Designing an antibody against a YlxR family protein

The surface our antibody covers is mostly helical, a patch that mixes hydrophobic, polar and charged side chains. It belongs to a YlxR family protein from Armatimonadota, and the sequence we use may be a single domain of it. The binder is an Fv, a pair of heavy and light variable domains.

The target sequence: MTNKGTGNGEAGTGEESPPFVPRSSPPIPPRPAKRTPIRTCVACRTPGGKRGLIRVVRLPDATGVVLDPTGKRSGRGAYVCATVECVNNARKRKAFERSLKVAVTDDVFFALQNAVAEKAENEKGATTMS

The starting design: VH: QVQLQESGPGLVKPSQTLSLTCSFSGFSLDDKLIVVGWIRQPSGKGLEWLAHIRSKGKKYYNPSLKSRLTISKDTSKNQVSLKITSVTAADTAVYFCARFYYRIGVAESWGQGTLVTVSS VL: DIQMTQSTSSLSASVGDRVTITCRASQSVSYAVNWYQQKPGKAVKLLIYWTDNLLSGVPSRFSGSGSGTDYTLTISSLQQEDFATYFCQQGKSLPYTFGQGTKLEIK

The predicted pose of the binder on its target:
Amino acid sequence: MTNKGTGNGEAGTGEESPPFVPRSSPPIPPRPAKRTPIRTCVACRTPGGKRGLIRVVRLPDATGVVLDPTGKRSGRGAYVCATVECVNNARKRKAFERSLKVAVTDDVFFALQNAVAEKAENEKGATTMS
Amino acid sequence: QVQLQESGPGLVKPSQTLSLTCSFSGFSLDDKLIVVGWIRQPSGKGLEWLAHIRSKGKKYYNPSLKSRLTISKDTSKNQVSLKITSVTAADTAVYFCARFYYRIGVAESWGQGTLVTVSS
Amino acid sequence: DIQMTQSTSSLSASVGDRVTITCRASQSVSYAVNWYQQKPGKAVKLLIYWTDNLLSGVPSRFSGSGSGTDYTLTISSLQQEDFATYFCQQGKSLPYTFGQGTKLEIK
Repeated sequence: MTNKGTGNGEAGTGEESPPFVPRSSPPIPPRPAKRTPIRTCVACRTPGGKRGLIRVVRLPDATGVVLDPTGKRSGRGAYVCATVECVNNARKRKAFERSLKVAVTDDVFFALQNAVAEKAENEKGATTMS
Repeated sequence: QVQLQESGPGLVKPSQTLSLTCSFSGFSLDDKLIVVGWIRQPSGKGLEWLAHIRSKGKKYYNPSLKSRLTISKDTSKNQVSLKITSVTAADTAVYFCARFYYRIGVAESWGQGTLVTVSS
Repeated sequence: DIQMTQSTSSLSASVGDRVTITCRASQSVSYAVNWYQQKPGKAVKLLIYWTDNLLSGVPSRFSGSGSGTDYTLTISSLQQEDFATYFCQQGKSLPYTFGQGTKLEIK
């Protein structure tokens, strides 16, 4: 049986490094593996959101915005916590308008509050219609 | 522009069935987040929610009138209808249809209302 | 059922007055209170949804507040066109229920 004792280096257990050897530390190289965006609530700025996030997407023709419950719509997106408070604050501060560069109508905020309410009802185990 | 318009019989005799139709434009019942529902107002009195119907056809009724109410929709005609059986003078009211965002319970757009009088 | 009570059925005020209309729920409605304006011969108009969200196109003199069971609609400086009947409504649970209305009359 061939032993793969290619003992190529131990895990460095040295608590002490050798005398100063300047390692060529290039500028912090960008890692191309940053494909998982950190999604942040436009109102409270909490990464990942409180009680999850709801996505709103700007339509490709820039005529408005819609909810994107599956996250699969193409286009520029913005996110808000699934809470009454964050949706209200996003409306009052025009946070979606600033992020998406498009007018946002009251019906979008009605749809967001519907989605928040539906999520809250599902979490309580109440009878909820889909 | 969202518009809703009620139509009804004006006058109905006691014990008969009252039939109402809401015709609307500017939106579709295919939107799962909205419903069209009925609200009534007896003369000089408050508002009473009666019923609504969801895009997939589930129906919701005010328990106080449930046995007498039937709501239905025709999505292709943009219409929602309400029937109230066995009417009495207590059913005399202005009847409104409205578009609700049903999970948050807000009646966002209303018709003008139609008066129905129950009288012999 | 959740009862909504507007303790004042009629209120007289002058142009320029600050007017407050109150609404009490029989149990907590978790901010799900909406306010409507009704004028004779006109469709009912939503003013405020979920306590304090002013609809676009509604004048900024209208505001809402409250929590738990106690909610208010405020008109900060009454105008001639604000003569109307105002209803609160809870949207937390079916059946949706309305207050009996407060008729605002101008002196």

Every structure and outcome here is computed, and none is measured. Binder residues carry H: for the heavy chain or L: for the light, while target residues have no prefix. Numbering runs sequentially along each chain and follows no antibody scheme. Each step makes a substitution in the running best and is judged against it.

Problem. We begin with H:Y101F. This tyrosine sits in CDR-H3, the third heavy-chain binding loop, and rests against the target's D107, F110 and N114. Is removing its hydroxyl likely to be harmful to binding?

Solution. Yes, it is predicted to be harmful, so we keep the starting design. Phenylalanine holds on to F110 but no longer reaches D107 or N114. In this setting the hydroxyl probably extends the ring's reach to those polar neighbours.

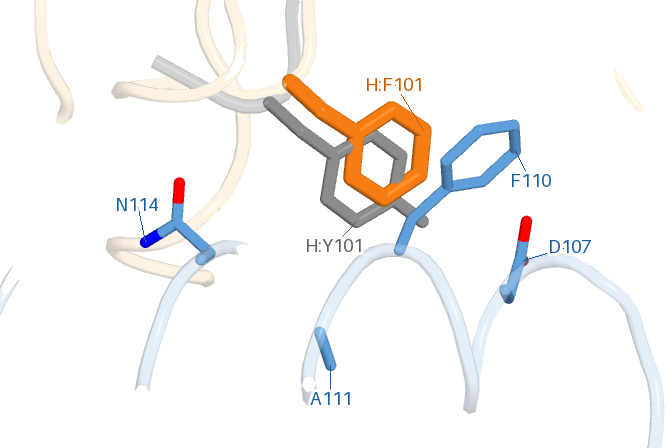
H:Y101F is shown with the old side chain in gray, the new one in orange, and target residues D107, F110, A111 and N114 in blue. In every panel, a dashed line is a polar contact in that particular model; the text follows the consensus of the predictions, so the two can differ.

Problem. In CDR-H1, H:L33 lies against A111 and N114 and makes a backbone hydrogen bond with N114. Does H:L33H favour binding or disfavour it?

Solution. The prediction favours it, and H:L33H joins the running best. Histidine keeps the leucine's contacts, touches A115 as well, and adds another hydrogen bond to N114. A ring with polar nitrogens seems to suit a spot where small alanines flank an amide, since it can both pack and hydrogen-bond.

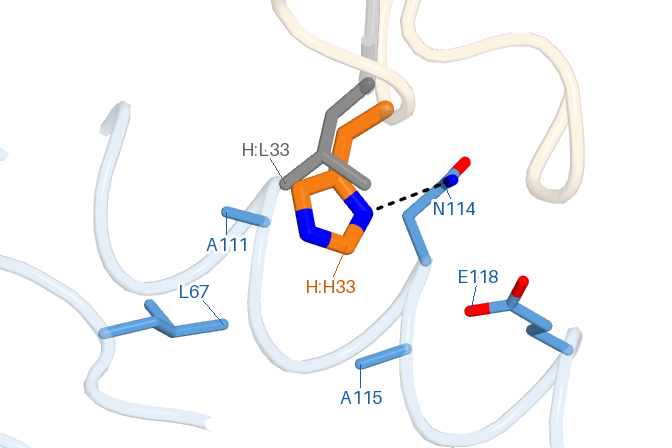
H:L33H is shown with target residues L67, A111, N114, A115 and E118.

Problem. With that histidine in place, H:Y101 touches F110, A111 and N114. What's the verdict on H:Y101F in this background?

Solution. Unfavourable, with weaker predicted binding, and the tyrosine stays. The phenylalanine ring meets F110 and A111 but misses N114. That loss is common to both attempts, which suggests that the hydroxyl is useful when it brings the side chain into contact with this asparagine.

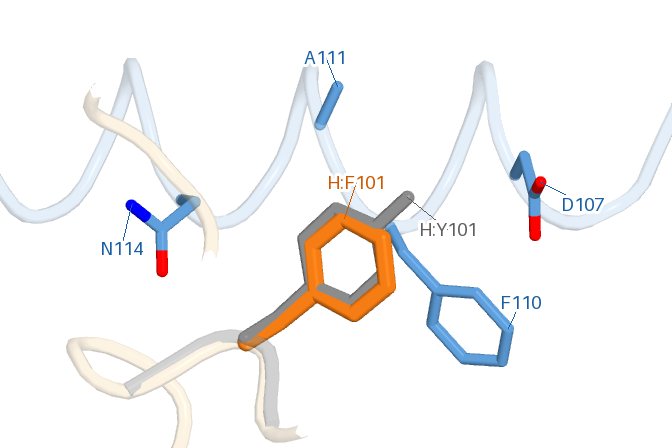
H:Y101F appears beside target residues D107, F110, A111 and N114.

Problem. Near the end of CDR-H3, H:E108 sets a charged side chain against the ring of F110. Is H:E108F likely to be harmful to binding?

Solution. Yes, the model expects harm, and the running best stands. The new ring still touches F110. Elsewhere, H:I104 gains contact with N114, and L:N53 hydrogen-bonds to N88 and meets R91. However, H:K32 loses its salt bridge to E118, and H:H33 loses both its packing and its backbone hydrogen bond with N114. A hydrophobic group here may unsettle the hold of CDR-H1.

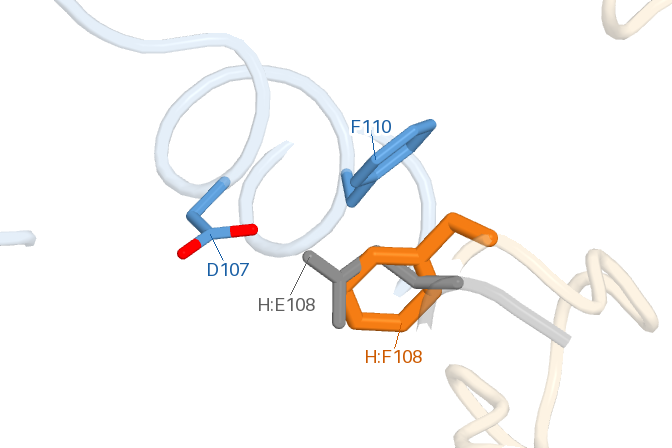
H:E108F is drawn with target residues D107 and F110.

Problem. Take the same glutamate beside F110 and offer a branched aliphatic side chain. Does H:E108L favour binding or disfavour it?

Solution. It strongly disfavours predicted binding and is dropped. Leucine touches F110, and again H:I104 meets N114 and L:N53 bonds to N88. The H:K32 bridge to E118 goes, as do the H:H33 backbone bond to N114 and its contact with A115. Both hydrophobic replacements thus appear to disturb CDR-H1, though the contacts do not explain why leucine fares worse.

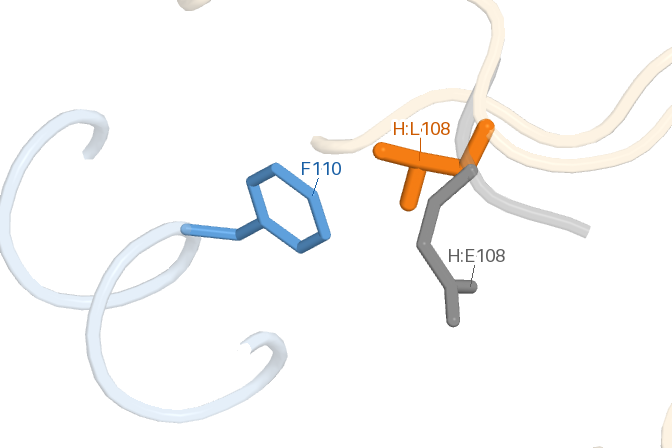
H:E108L is shown next to target residue F110.

Problem. Return to H:Y101, which lies against F110, A111 and N114. Serine offers a hydroxyl without the ring. What's the verdict on H:Y101S?

Solution. Very unfavourable, with much weaker computed binding, so we keep tyrosine. The variant cannot be placed reliably on the target, leaving no new contacts to read. Presumably serine is too short to fill the space that the ring occupies.

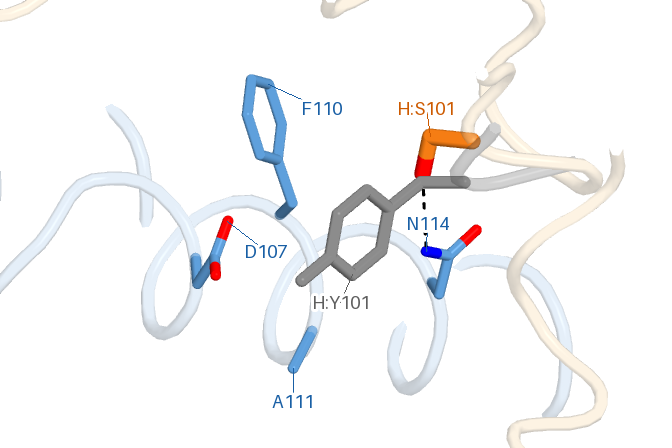
H:Y101S is shown with target residues D107, F110, A111 and N114.

Problem. In the light-chain framework, L:Y49 leans on R91 and F110 and hydrogen-bonds to R91. Is L:Y49E, which puts an acid near that arginine, likely to be harmful to binding?

Solution. Yes, it is predicted to be very harmful, and we discard it. No trustworthy arrangement of the complex emerges. Glutamate could pair with arginine in principle, but that possibility apparently cannot replace a broad ring serving both R91 and F110.

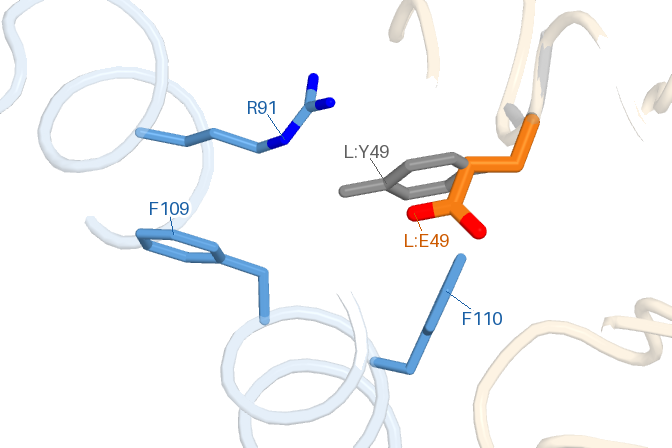
L:Y49E is laid onto the earlier design's pose, with target residues R91, F109 and F110.

Problem. Proline has a compact ring that restricts the backbone. Put it in place of H:Y101, the neighbour of F110, A111 and N114. Does H:Y101P favour binding or disfavour it?

Solution. It disfavours binding in the model, and the running best is unchanged. The binder shifts, with proline touching only F110. L:L55 picks up D106, but H:K32 loses its bridge to E118, and H:H33 loses its packing and backbone bond with N114. The smaller surface and constrained backbone may both contribute.

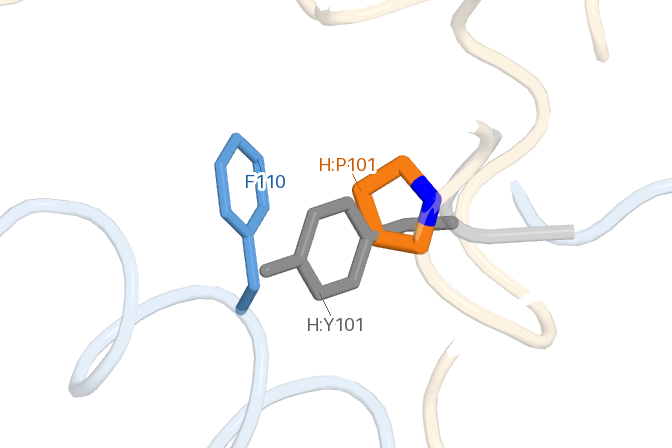
H:Y101P is shown with target residue F110, the old binder laid onto the new pose.

Problem. H:R103 in CDR-H3 runs along N114, A117 and E118, makes a backbone hydrogen bond with N114, and forms a salt bridge with E121. What's the verdict on H:R103E?

Solution. Strongly unfavourable, with far weaker binding expected, so arginine remains. The prediction settles on no dependable pose. A likely cause is repulsion, because the substitution brings a negative charge toward E118 and E121.

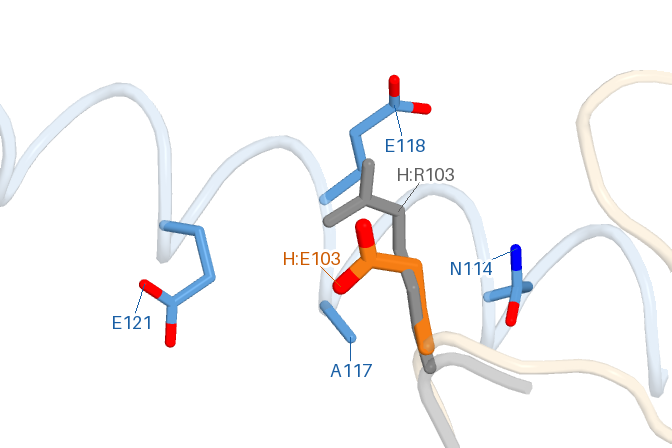
H:R103E appears with target residues N114, A117, E118 and E121.

Problem. Now exchange that arginine, with its contacts from N114 to E121, for an uncharged amide. Is H:R103N likely to be harmful to binding?

Solution. Yes, harm is predicted, though less than with glutamate, and we again keep arginine. Asparagine retains the backbone bond and touches N114 and E118, but gives up A117 and the E121 bridge. The H:K32 bridge to E118 and the H:H33 backbone bond to N114 also disappear. Together, the two variants suggest that this acidic stretch prefers a long, positive side chain.

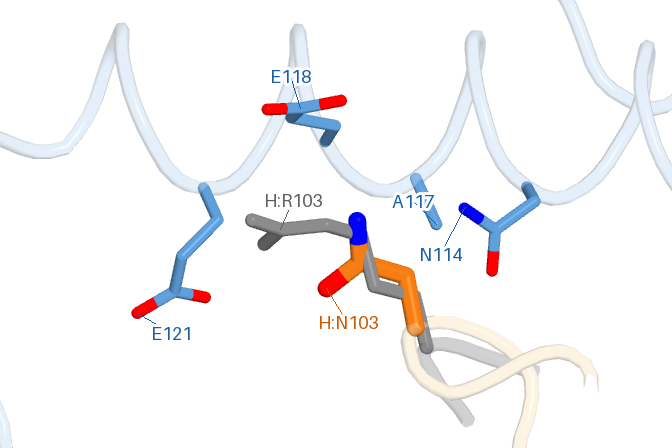
H:R103N is drawn beside target residues N114, A117, E118 and E121.

Problem. Back at H:E108, whose target contact is F110, consider a small polar residue. Does H:E108S favour binding or disfavour it?

Solution. It greatly favours predicted binding, and the running best now carries H:L33H/H:E108S. Serine still touches F110, so the contacts alone do not explain the gain. Perhaps it helps to remove a negative charge near that ring and the acidic D107, provided the replacement is small and polar. That would also fit the poor results for phenylalanine and leucine.

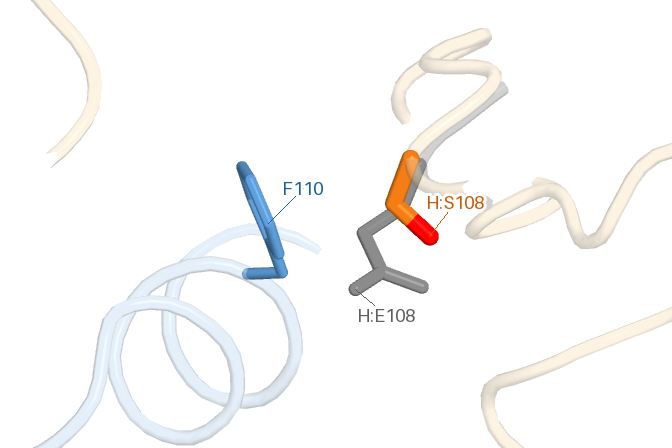
H:E108S is shown beside target residue F110.

Problem. L:L55, in CDR-L2, is another side chain resting on F110. What's the verdict on L:L55F?

Solution. Very unfavourable, with much weaker modelled binding, and leucine stays. Phenylalanine touches D106 as well as F110, while H:Y102 loses its backbone hydrogen bond to N114. The larger ring may crowd the space around F110 and disturb CDR-H3, so an added contact need not be a gain.

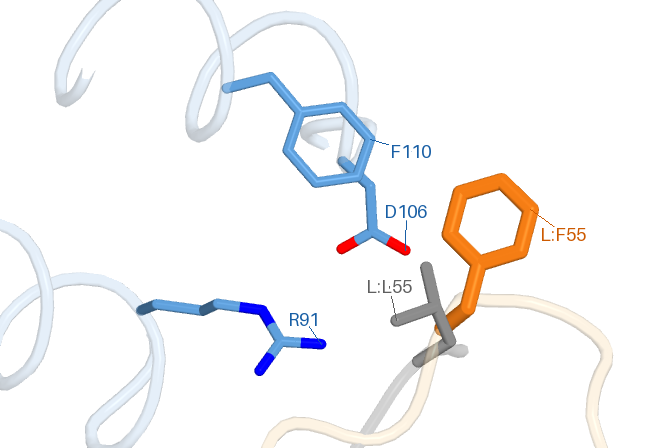
L:L55F appears with target residues R91, D106 and F110.

Problem. H:Y60 in CDR-H2 touches M129 in the starting design, but has no consistent target partner in the running best. Is H:Y60E likely to be harmful to binding?

Solution. No, it is predicted to be about neutral, and it is not carried forward. Glutamate finds no lasting partner either. Compare L:Y49E, where the same chemical change is costly: the difference is probably that this tyrosine lies outside the working interface.

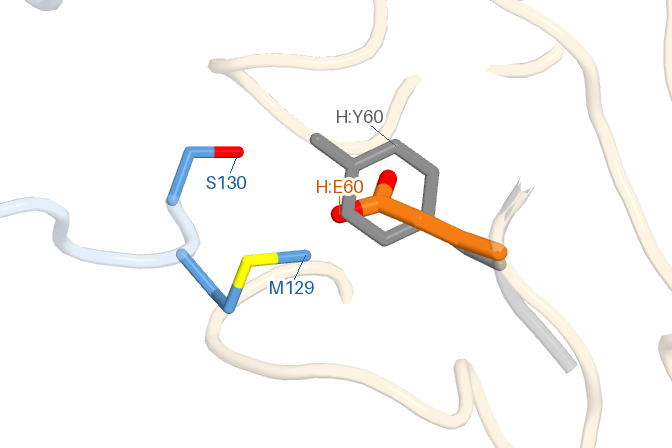
H:Y60E is drawn with target residues M129 and S130.

Problem. In the running best, which now includes H:S108, H:Y101 contacts F110 and A111. Does H:Y101F favour binding or disfavour it here?

Solution. Neither, it seems from the prediction, so tyrosine is retained. Phenylalanine keeps both contacts and adds D107. This time the tyrosine has no N114 contact to lose, which may be why its hydroxyl is dispensable. The same substitution can fare differently as its surroundings change.

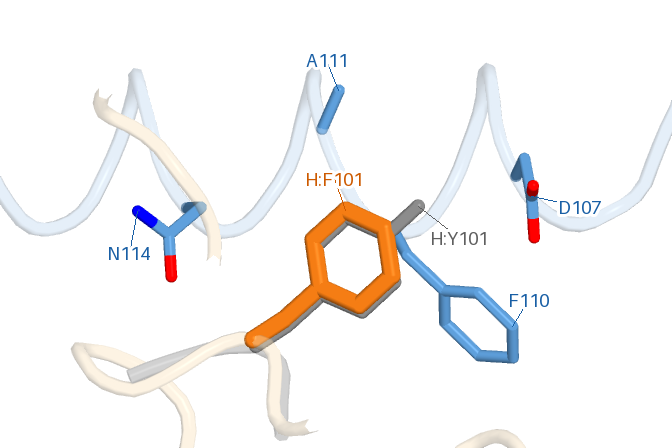
H:Y101F is shown among target residues D107, F110, A111 and N114.

Problem. Next door in CDR-H3, H:Y102 engages the target through a backbone hydrogen bond with N114. What's the verdict on H:Y102H?

Solution. Neutral. Computed binding is essentially unchanged, and the running best stands. Histidine keeps the backbone bond. E118 trades its salt bridge with H:K32 for bridges with H:R54 and H:R103, and H:R103 also touches E121. A main-chain interaction plausibly tolerates this swap of rings, and the rearranged charges bring no evident benefit.

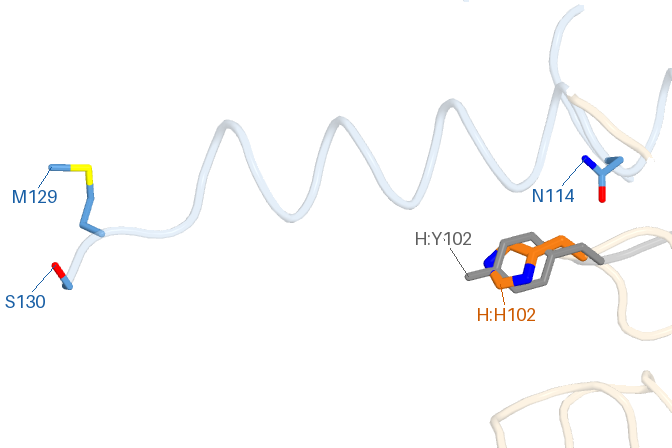
H:Y102H appears with target residues N114, M129 and S130.

The best design overall is H:L33H/H:E108S, which has a confidently modelled interface and is predicted to bind far better than the start.

Its sequence: VH: QVQLQESGPGLVKPSQTLSLTCSFSGFSLDDKHIVVGWIRQPSGKGLEWLAHIRSKGKKYYNPSLKSRLTISKDTSKNQVSLKITSVTAADTAVYFCARFYYRIGVASSWGQGTLVTVSS VL: DIQMTQSTSSLSASVGDRVTITCRASQSVSYAVNWYQQKPGKAVKLLIYWTDNLLSGVPSRFSGSGSGTDYTLTISSLQQEDFATYFCQQGKSLPYTFGQGTKLEIK

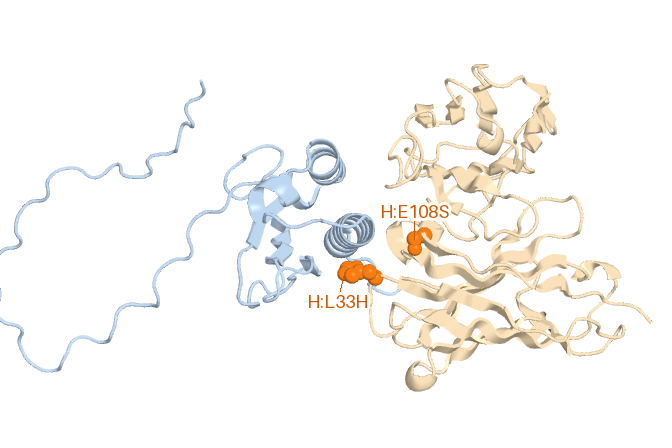
The whole final complex is shown with the target in pale blue, the binder in pale orange, and the side chains that differ from the start as orange spheres.

So what does this target want from a binder? The predictions favour an interface built around F110 and N114. F110 is surrounded by H:Y101, H:I104, H:V106, H:S108, L:L46, L:Y49 and L:L55. Among the residues tried, the preference is for an aromatic ring at H:101, with tyrosine the safer choice, a small polar serine at H:108, tyrosine at L:49 and leucine at L:55. N114 takes backbone hydrogen bonds from H:Y102, H:R103 and H:I104, and is well served by histidine at H:33, which both packs and hydrogen-bonds.

Around that centre, the modelled complex meets acidic residues with positive ones: H:K32 pairs with E118, H:R99 pairs with D107, and the favoured arginine at H:103 lies along E118. L:W50, L:L54 and L:S56 add contacts with V84, R91 and D106, respectively, though no step tests them. The predictions argue against an acid at H:103 or L:49, a short amide at H:103, serine or proline at H:101, bulky hydrophobic residues at H:108, and phenylalanine at L:55. The substitutions tried at H:60 and H:102 make little predicted difference.